Target, a bacterial STAS domain-containing protein: MLRITPLSQTEEETVIRIEGQVTGADVVLVDQEIQARFEQTRRLILDLQGLKHIDREGLHMLKRWSANALVLRGSSPFVRTLLDNHGLSGGLEQVEG

Starting antibody Fv: VH: EVQLVQSGAEVKKPGASVKVSCKASGYTDKYYAIYWVRQAPGQGLEWIGEIGIYYGAKNFNEKFKSRATLTVDTSTSTAYLELSSLRSEDTAVYYCARIFREDYWGQGTLVTVSS VL: DIQMTQSPSSLSASVGDRVTITCKASQNVYKRLAWFQQKPGKAPKGLIRSASTLYSGVPSRFSGSGSGTDFTLTISSLQPEDFATYYCQQGYSIPRTFGQGTKVEIK

Predicted starting complex, target first:
């Protein structure tokens, strides 16, 4: 089950929380949410603390955004390993202040 | 406002490499990508690839992936495209661009490959 | 790769004319479609992103519409500075791909 929760939104930065699983048809929903948010903000942070799984199609979808101002934050060790293996490690762990 | 200033024209022989620079002035945001696009004389636009400024994440047109190298030097706000094993059909104007929410293009760099 | 096909490849028009250019994607690109203008010897200039959103500073006579596979750029009243080549580009899939271009010439 996928849940997307807006945590904050400004023109400069938006944070949304992605929870559950990003698989199958839900990949398209997340992709469309990312695009809609980038119409309103310069930088988008995906809070992945509650993300339990993401499939190959979901990882490819995030890769398609990887050169944009998309920041991936708070992933579990398991999800972080999946992200690393798909060249998304640069967006991880930038929880520095 | 952002300006993208590219390095000057180059003349190369087949088999050589070329490295085109793209320096951003006025740039303060580190989360945007730089696109590389080329245009052969009298022809349309062809996307080569892109690189994220902060993460260095890269996406390539597979046509160029074996010969193209994309890098960023964040200390100088400069992106680089290096294209190796040049052939005559690589003769083109090479552009860098930032085109997500705001539209900025470099002035273009003519690379001529001739024997 | 997603192919982008523009129609027409060229057209002749007079100042004040309404100009319509179409762009067809070989696969669904949702609204991830941009339009660019290019004059001879110059870099391309972005007109529209996300199918219908104008870039800052672009005159309101430019508009874009469509989603999925079929997209349209409209110039409501052609001005002398609008004689140029126009390209569509999909940003949904890797590689990003451009249409072949539409040259708008003075009649």
């Amino acid at each position: 089950m996928l849940r997307i929760t807006p945590l904050s939104q400004t023109e400069e930065e938006t944070v949304i929380r992605i929870e559950g699983q990003v698989t199958g048809a839900d990949v398209v929903l997340v992709d469309q949410e990312i695009q809609a948010r980038f119409e309103q903000t310069r930088r988008l942070i995906l809070d992945l603390q509650g993300l339990k799984h993401i499939d190959r199609e979901g990882l490819h979808m995030l890769k398609r955004w990887s050169a944009n101002a998309l920041v991936l934050r708070g992933s579990s060790p398991f999800v972080r390993t999946l992200l690393d293996n798909h060249g998304l490690s640069g967006g991880l762990e930038q929880v520095e202040g | 406002e952002v300006q993208l200033v590219q390095s000057g024209a180059e003349v190369k022989k087949p088999g050589a490499s070329v490295k085109v620079s793209c320096k951003a002035s006025g740039y303060t945001d580190k989360y945007y990508a730089i696109y590389w696009v080329r245009q052969a004389p009298g022809q349309g636009l062809e996307w080569i690839g892109e690189i994220g400024i902060y993460y260095g994440a890269k996406n390539f047109n597979e046509k160029f992936k074996s010969r193209a190298t994309l890098t960023v030097d964040t200390s100088t706000s400069t992106a680089y495209l290096e294209l190796s094993s040049l052939r005559s059909e690589d003769t083109a104007v090479y552009y860098c661009a930032r085109i997500f929410r705001e539209d900025y293009w470099g002035q273009g760099t003519l690379v001529t490959v001739s024997s | 790769d997603i192919q982008m096909t523009q129609s027409p490849s060229s057209l002749s028009a007079s100042v004040g004319d309404r100009v319509t250019i179409t762009c067809k994607a070989s696969q669904n690109v949702y609204k991830r479609l941009a339009w660019f203008q290019q004059k001879p010897g110059k870099a391309p200039k972005g007109l529209i992103r996300s199918a219908s959103t104008l870039y800052s500073g672009v005159p309101s006579r430019f508009s874009g519409s469509g989603s999925g596979t079929d997209f349209t750029l409209t110039i409501s009243s052609l001005q002398p500075e609008d004689f140029a080549t126009y390209y569509c580009q999909q940003g949904y899939s890797i590689p990003r791909t451009f249409g072949q271009g539409t040259k708008v010439e003075i009649k």

The site is largely helical, including Asp31, Gln35, Phe38, Glu39, Lys63 to Ala67, Leu88 and Gly90, with loop residues Thr41, Arg42, Asn68 and Ala69 alongside. Binder residues always carry VH or VL, unprefixed residues are the target's, and numbering is sequential along each chain. None of these antibodies has been made or assayed; structures and outcomes alike are computed. Each candidate is compared with the incumbent, the best design so far.

What do VH E50V and VH R101T do to the starting design?

Result: They are predicted to weaken binding greatly. VH Glu50 originally rests against Ala67, and VH Arg101 hydrogen-bonds to the Thr41 backbone. The candidate cannot be placed reliably, so its contacts are unknown.

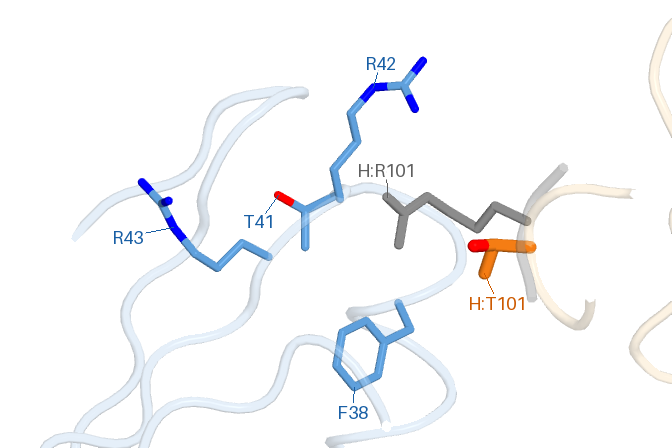
VH R101T overlaid on the earlier pose, old side chain gray and new orange, with the target's Phe38, Thr41, Arg42 and Arg43 blue. Dashes in these pictures mark polar contacts in a single prediction; the text follows the consensus of the predictions, so the two can differ.

How does VH E102P fare with VL R96N?

Result: The pair is expected to hurt. The salt bridge from VH Glu102 to Arg42 disappears, as does the hydrogen bond from VL Arg96 to the Arg64 backbone. Neither shorter replacement keeps a lasting contact.

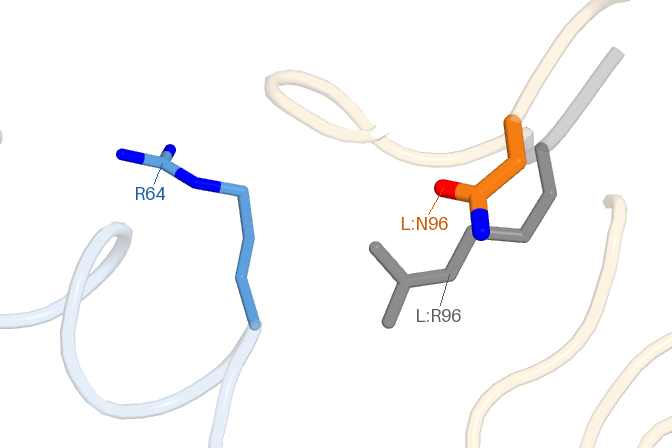
VL R96N beside Arg64.

What follows from VH D29R and VL R32K?

Result: This is a far poorer predicted binder. In the incumbent, VL Arg32 pairs with Asp31 and contacts Gln35 and Trp65, while VH Asp29 sits near the like-charged Glu12. No dependable pose emerges to explain the loss.

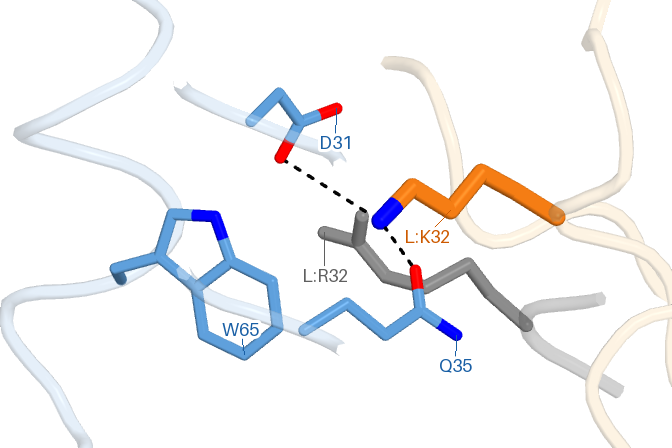
VL R32K with Asp31, Gln35 and Trp65.

What about VL R32Q with VL R96I?

Result: Binding is predicted to weaken. VL Gln32 exchanges the salt bridge for hydrogen bonds to Asp31, Gln35 and Arg64. The nonpolar VL Ile96 cannot bond to the Arg64 backbone, which may be the costlier change.

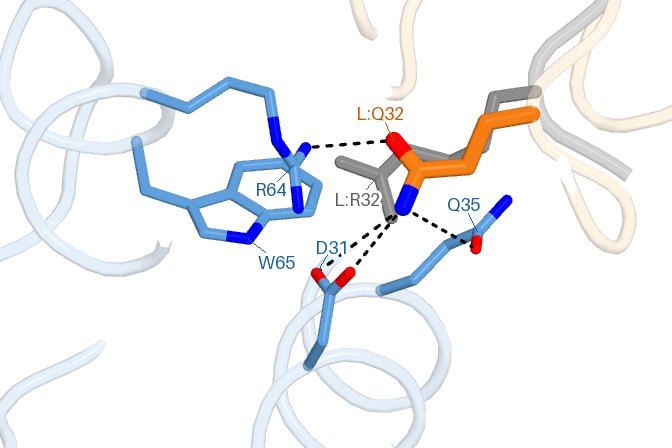
VL R32Q with Asp31, Gln35, Arg64 and Trp65.

What if VL R32Q accompanies VH Y55N?

Result: The combination is expected to help, and it becomes the incumbent. VH Asn55 trades tyrosine's packing against Val71, Gly90 and Gly91 for a hydrogen bond to the Ser66 backbone. VL Gln32 bonds to Asp31 without placing a positive charge beside Arg64. Either change could contribute.

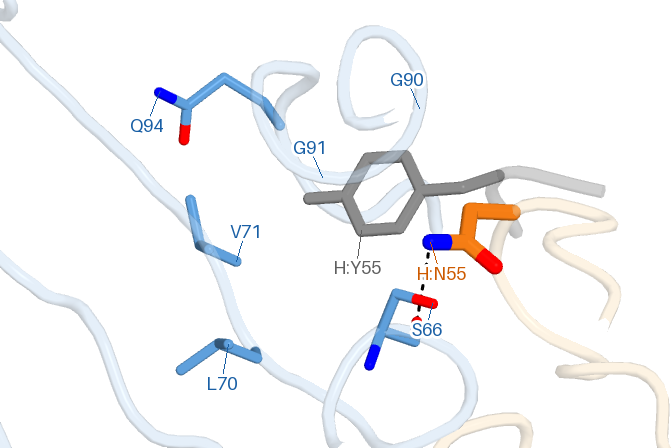
VH Y55N with Ser66, Val71, Gly90 and Gly91.

How do VH Y54H and VH A57I affect binding?

Result: They are predicted to strengthen it greatly, and both are kept. Where VH Ala57 meets only Ser66, isoleucine also reaches Lys63, Ala67, Leu88 and Gly90. VH His54 gives up tyrosine's contact with Ala69. The broader nonpolar packing is the likelier cause, though neither mutation is tried alone.

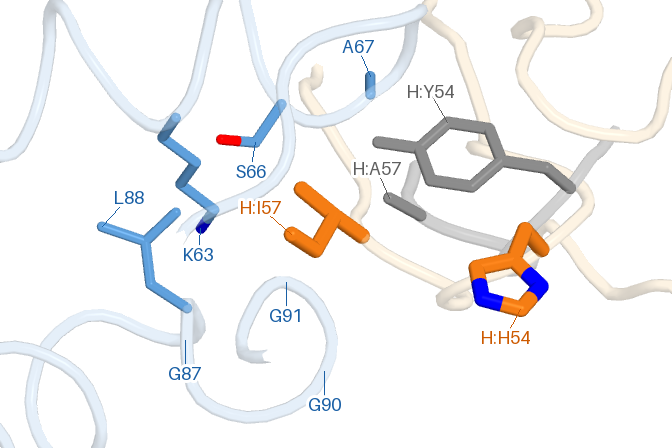
VH A57I and VH Y54H with Lys63, Ser66, Ala67, Leu88 and Gly90.

What happens with VL Q32E and VL R96G?

Result: The candidate is a poorer predicted binder. VL Glu32 gains a salt bridge to Arg64 but puts a negative charge beside Asp31, whereas neutral glutamine bonds to both. VL Gly96 loses arginine's contact with Arg64.

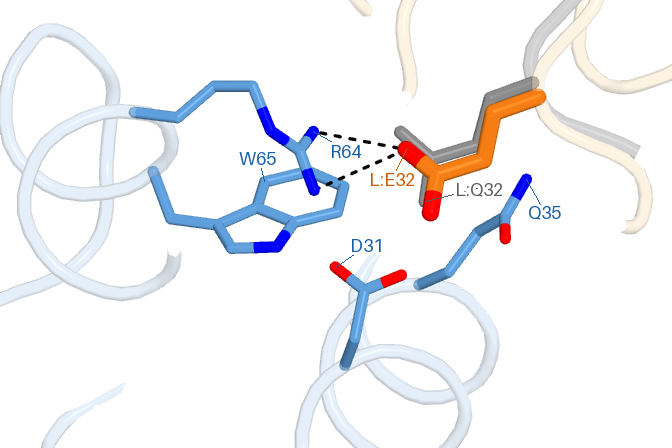
VL Q32E with Asp31, Gln35, Arg64 and Trp65.

What do VH K58E and VH D103N change?

Result: They are expected to help, and both carry forward. VH residue 58 only grazes Lys63 before and after, and VH residue 103 has no stable contact, so direct contacts do not explain the gain. Elsewhere, VH Tyr32 bonds to the Arg42 backbone and VL Thr53 to Glu39, while VH Glu102 loses its salt bridge.

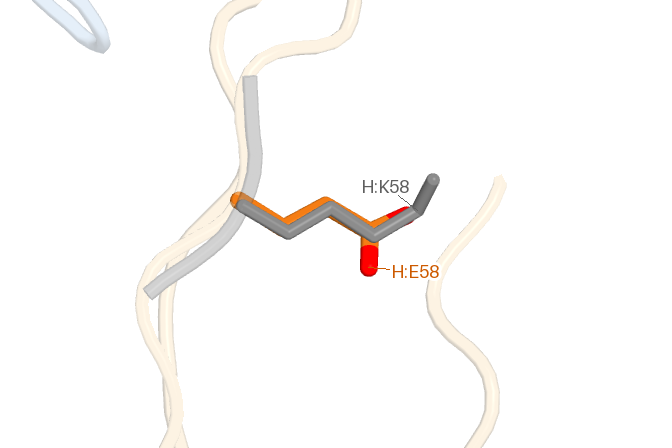
VH K58E, with no target residue near enough to draw.

How does VH Y31V with VL R96K compare?

Result: Binding is predicted to weaken. VH Val31 loses tyrosine's packing against Arg43 and Ala69, along with the backbone hydrogen bond to Ala69. VL Lys96 touches Arg64 but no longer bonds to its backbone, suggesting that charge alone cannot replace arginine.

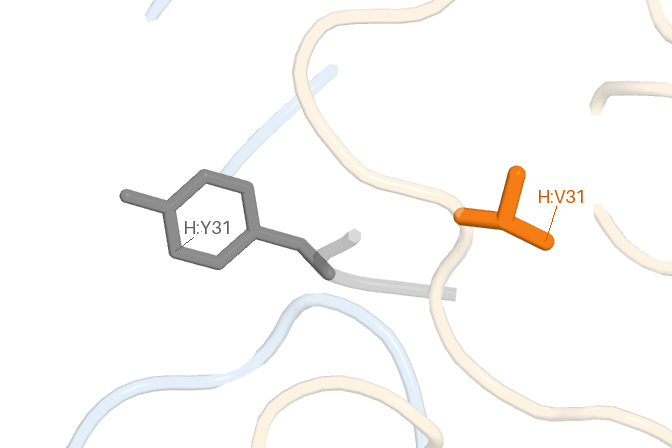
VH Y31V, the old binder overlaid on the new pose, with no target residue near enough to draw.

What comes of VL Q32N and VL G91S?

Result: They are expected to hurt. VL Asn32, one carbon shorter, bonds to Gln35 instead of linking Asp31 and Arg64, and loses Trp65. VL residue 91 remains at the fringe of Arg64.

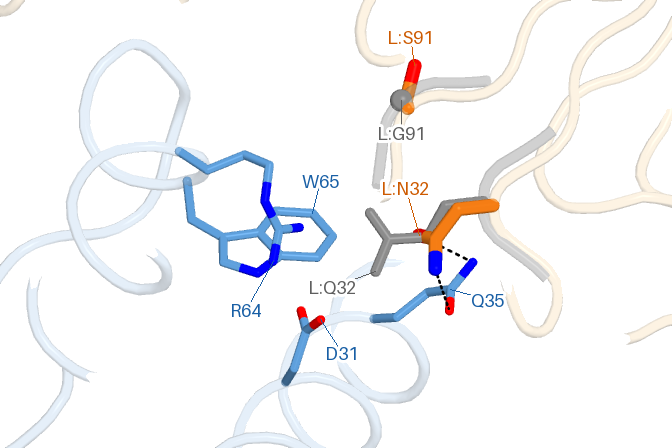
VL Q32N and VL G91S with Asp31, Gln35, Arg64 and Trp65.

What is the effect of VH Y35M with VH R101K?

Result: This is a poorer predicted binder. VH Lys101 preserves arginine's bonds to the Phe38 and Thr41 backbones. VH Met35 lacks tyrosine's hydroxyl and loses the hydrogen bond to Asn68, plausibly the greater cost.

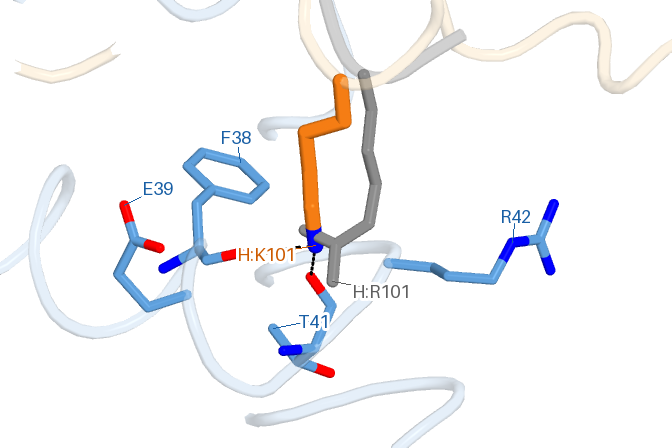
VH R101K with Phe38, Glu39, Thr41 and Arg42.

How do VH G52R and VH N59F fare?

Result: They are expected to hurt badly. VH Gly52 lies just off Ala67, perhaps leaving no room for arginine, and a phenylalanine side chain cannot repeat VH Asn59's bond to the Lys63 backbone. Without a trustworthy pose, both explanations are tentative.

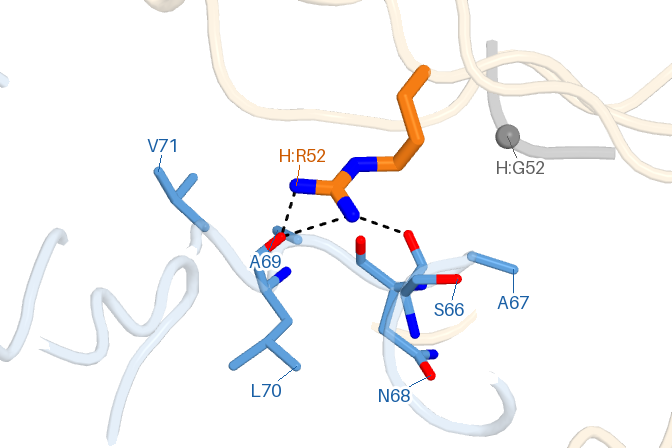
VH G52R with Ser66 through Val71.

What about VH G52V with VH E58W?

Result: Binding is predicted to weaken sharply. VH Val52 presses against Ser66 and Ala69, the pose shifts, and VH Tyr31 loses its hold on Ala69. VH Trp58, like glutamate, hardly meets Lys63, so added bulk at VH position 52 is the likelier cause.

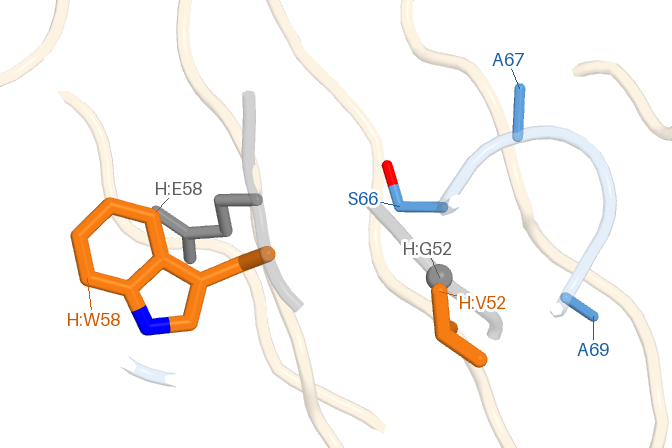
VH G52V and VH E58W with Ser66, Ala67 and Ala69.

Where do VH E50I and VL S93Q lead?

Result: They give a far poorer predicted binder. VH Ile50 packs against Ala67, which glutamate only brushes in the incumbent, and VL Gln93 loses serine's marginal contact with Arg64. Bonds from VH Tyr31 and VH Tyr32 to the target backbone vanish, suggesting a disturbed fit nearby.

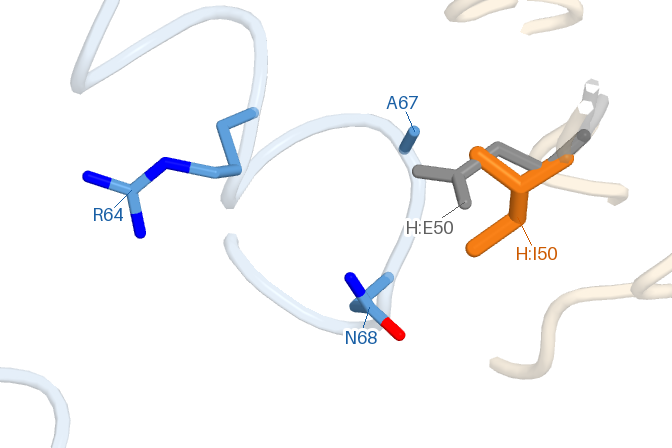
VH E50I with Arg64, Ala67 and Asn68.

What do VL R49Y and VL S50H do?

Result: They are expected to hurt. Glu39 loses both a salt bridge from the framework residue VL Arg49 and a hydrogen bond from VL Ser50. Neither aromatic replacement engages the carboxylate firmly.

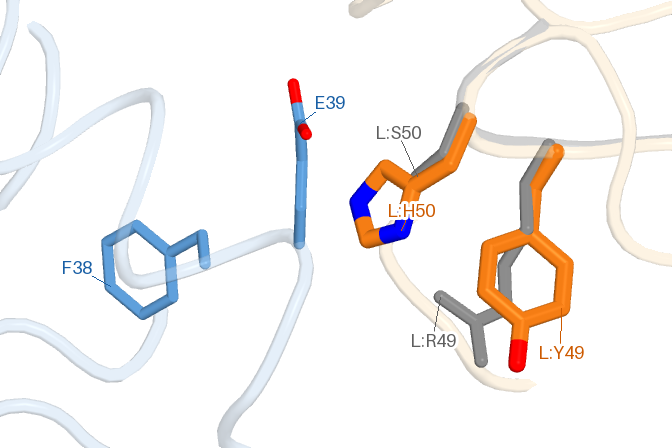
VL R49Y and VL S50H with Phe38 and Glu39, the old binder overlaid on the new pose.

How does VH D29L with VH G52K compare?

Result: It is a much poorer predicted binder. No reliable pose is found. VH Asp29 has no persistent contact to lose, so crowding by VH Lys52 near Ala67 is a reasonable guess.

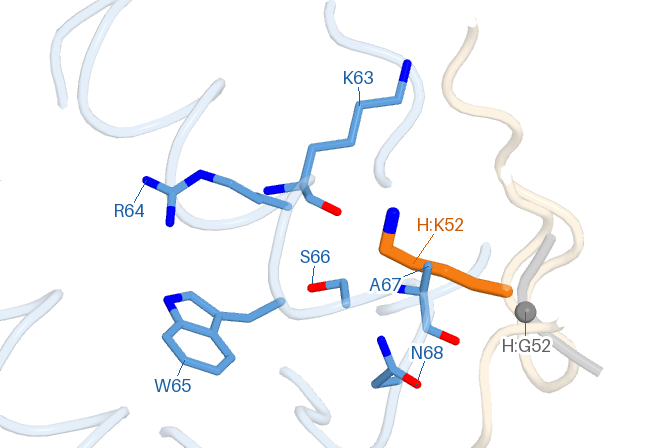
VH G52K overlaid on the earlier pose, with Lys63 through Asn68.

What follows from VH Y32K and VH F100L?

Result: The pair is predicted to weaken binding greatly. VH Lys32 keeps the bond to the Arg42 backbone but loses Ala69, while VH Leu100 retains Trp65 and Asn68 but loses Phe38. The aromatic rings appear to supply packing that these replacements cannot.

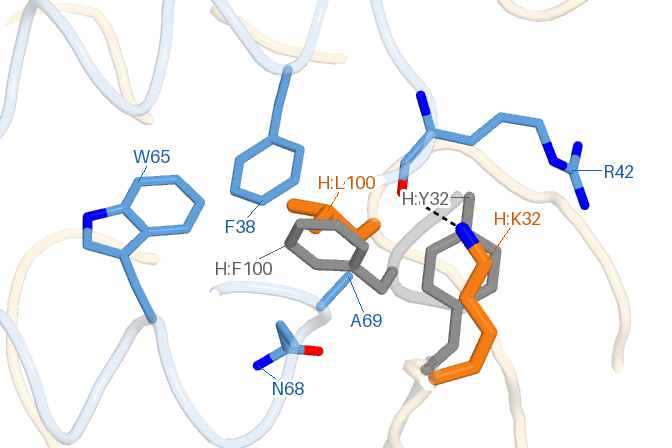
VH F100L and VH Y32K with Phe38, Arg42, Trp65, Asn68 and Ala69.

What happens with VH H54S and VL Y30N?

Result: They are expected to hurt. VL Tyr30 covers the target's Val28 and Gln32; the smaller, polar asparagine bonds to the latter but abandons Val28. VH Ser54 loses only histidine's faint contacts with Asn68 and Val71.

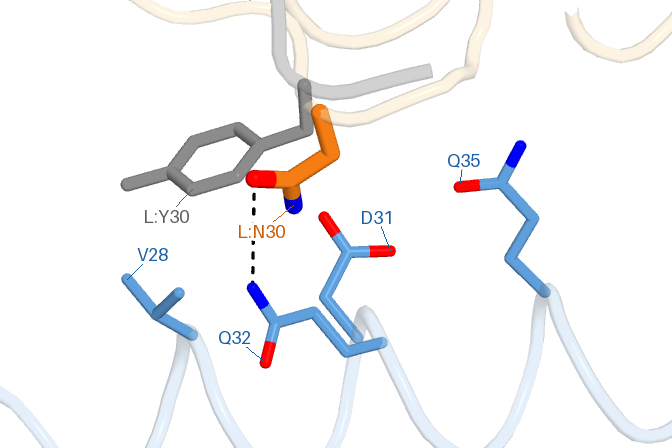
VL Y30N with the target's Val28, Asp31, Gln32 and Gln35.

The best design overall, a far better predicted binder than the start, carries Y54H, Y55N, A57I, K58E and D103N in VH and R32Q in VL: VH: EVQLVQSGAEVKKPGASVKVSCKASGYTDKYYAIYWVRQAPGQGLEWIGEIGIHNGIENFNEKFKSRATLTVDTSTSTAYLELSSLRSEDTAVYYCARIFRENYWGQGTLVTVSS VL: DIQMTQSPSSLSASVGDRVTITCKASQNVYKQLAWFQQKPGKAPKGLIRSASTLYSGVPSRFSGSGSGTDFTLTISSLQPEDFATYYCQQGYSIPRTFGQGTKVEIK

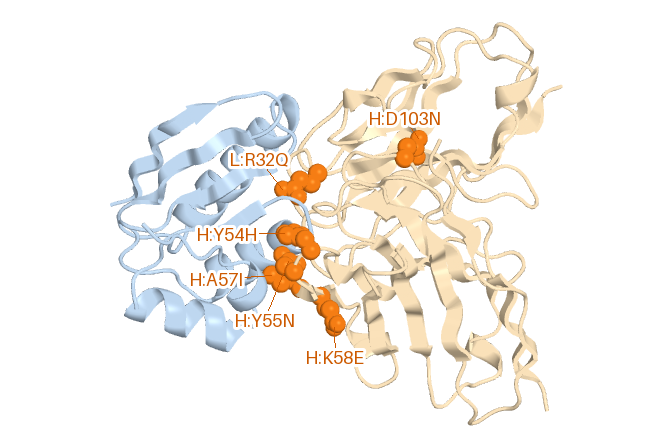
The final complex, target pale blue and binder pale orange, with side chains that differ from the start as orange spheres.

Mutations come in pairs here, so preferences at single positions are inferences. For packing, the predictions favor branched, nonpolar VH Ile57 against Ala67 and Leu88, and aromatic rings elsewhere: VH Phe100 against Phe38 and Trp65, VH Tyr31 and VH Tyr32 against Ala69, and VL Tyr30 against Val28.

They also favor hydrogen-bond donors facing the target backbone, namely VH Asn55, VH Asn59, VH Arg101 and VL Arg96, with VH Tyr35 bonding to Asn68. Neutral VL Gln32 suits the gap between oppositely charged Asp31 and Arg64, while positive VL Arg49 and small, polar VL Ser50 suit Glu39.

The predictions argue against enlarging VH Gly52, making VH Glu50 nonpolar, replacing VL Arg96, making VL Gln32 shorter or acidic, and removing the aromatic rings that carry the final interface.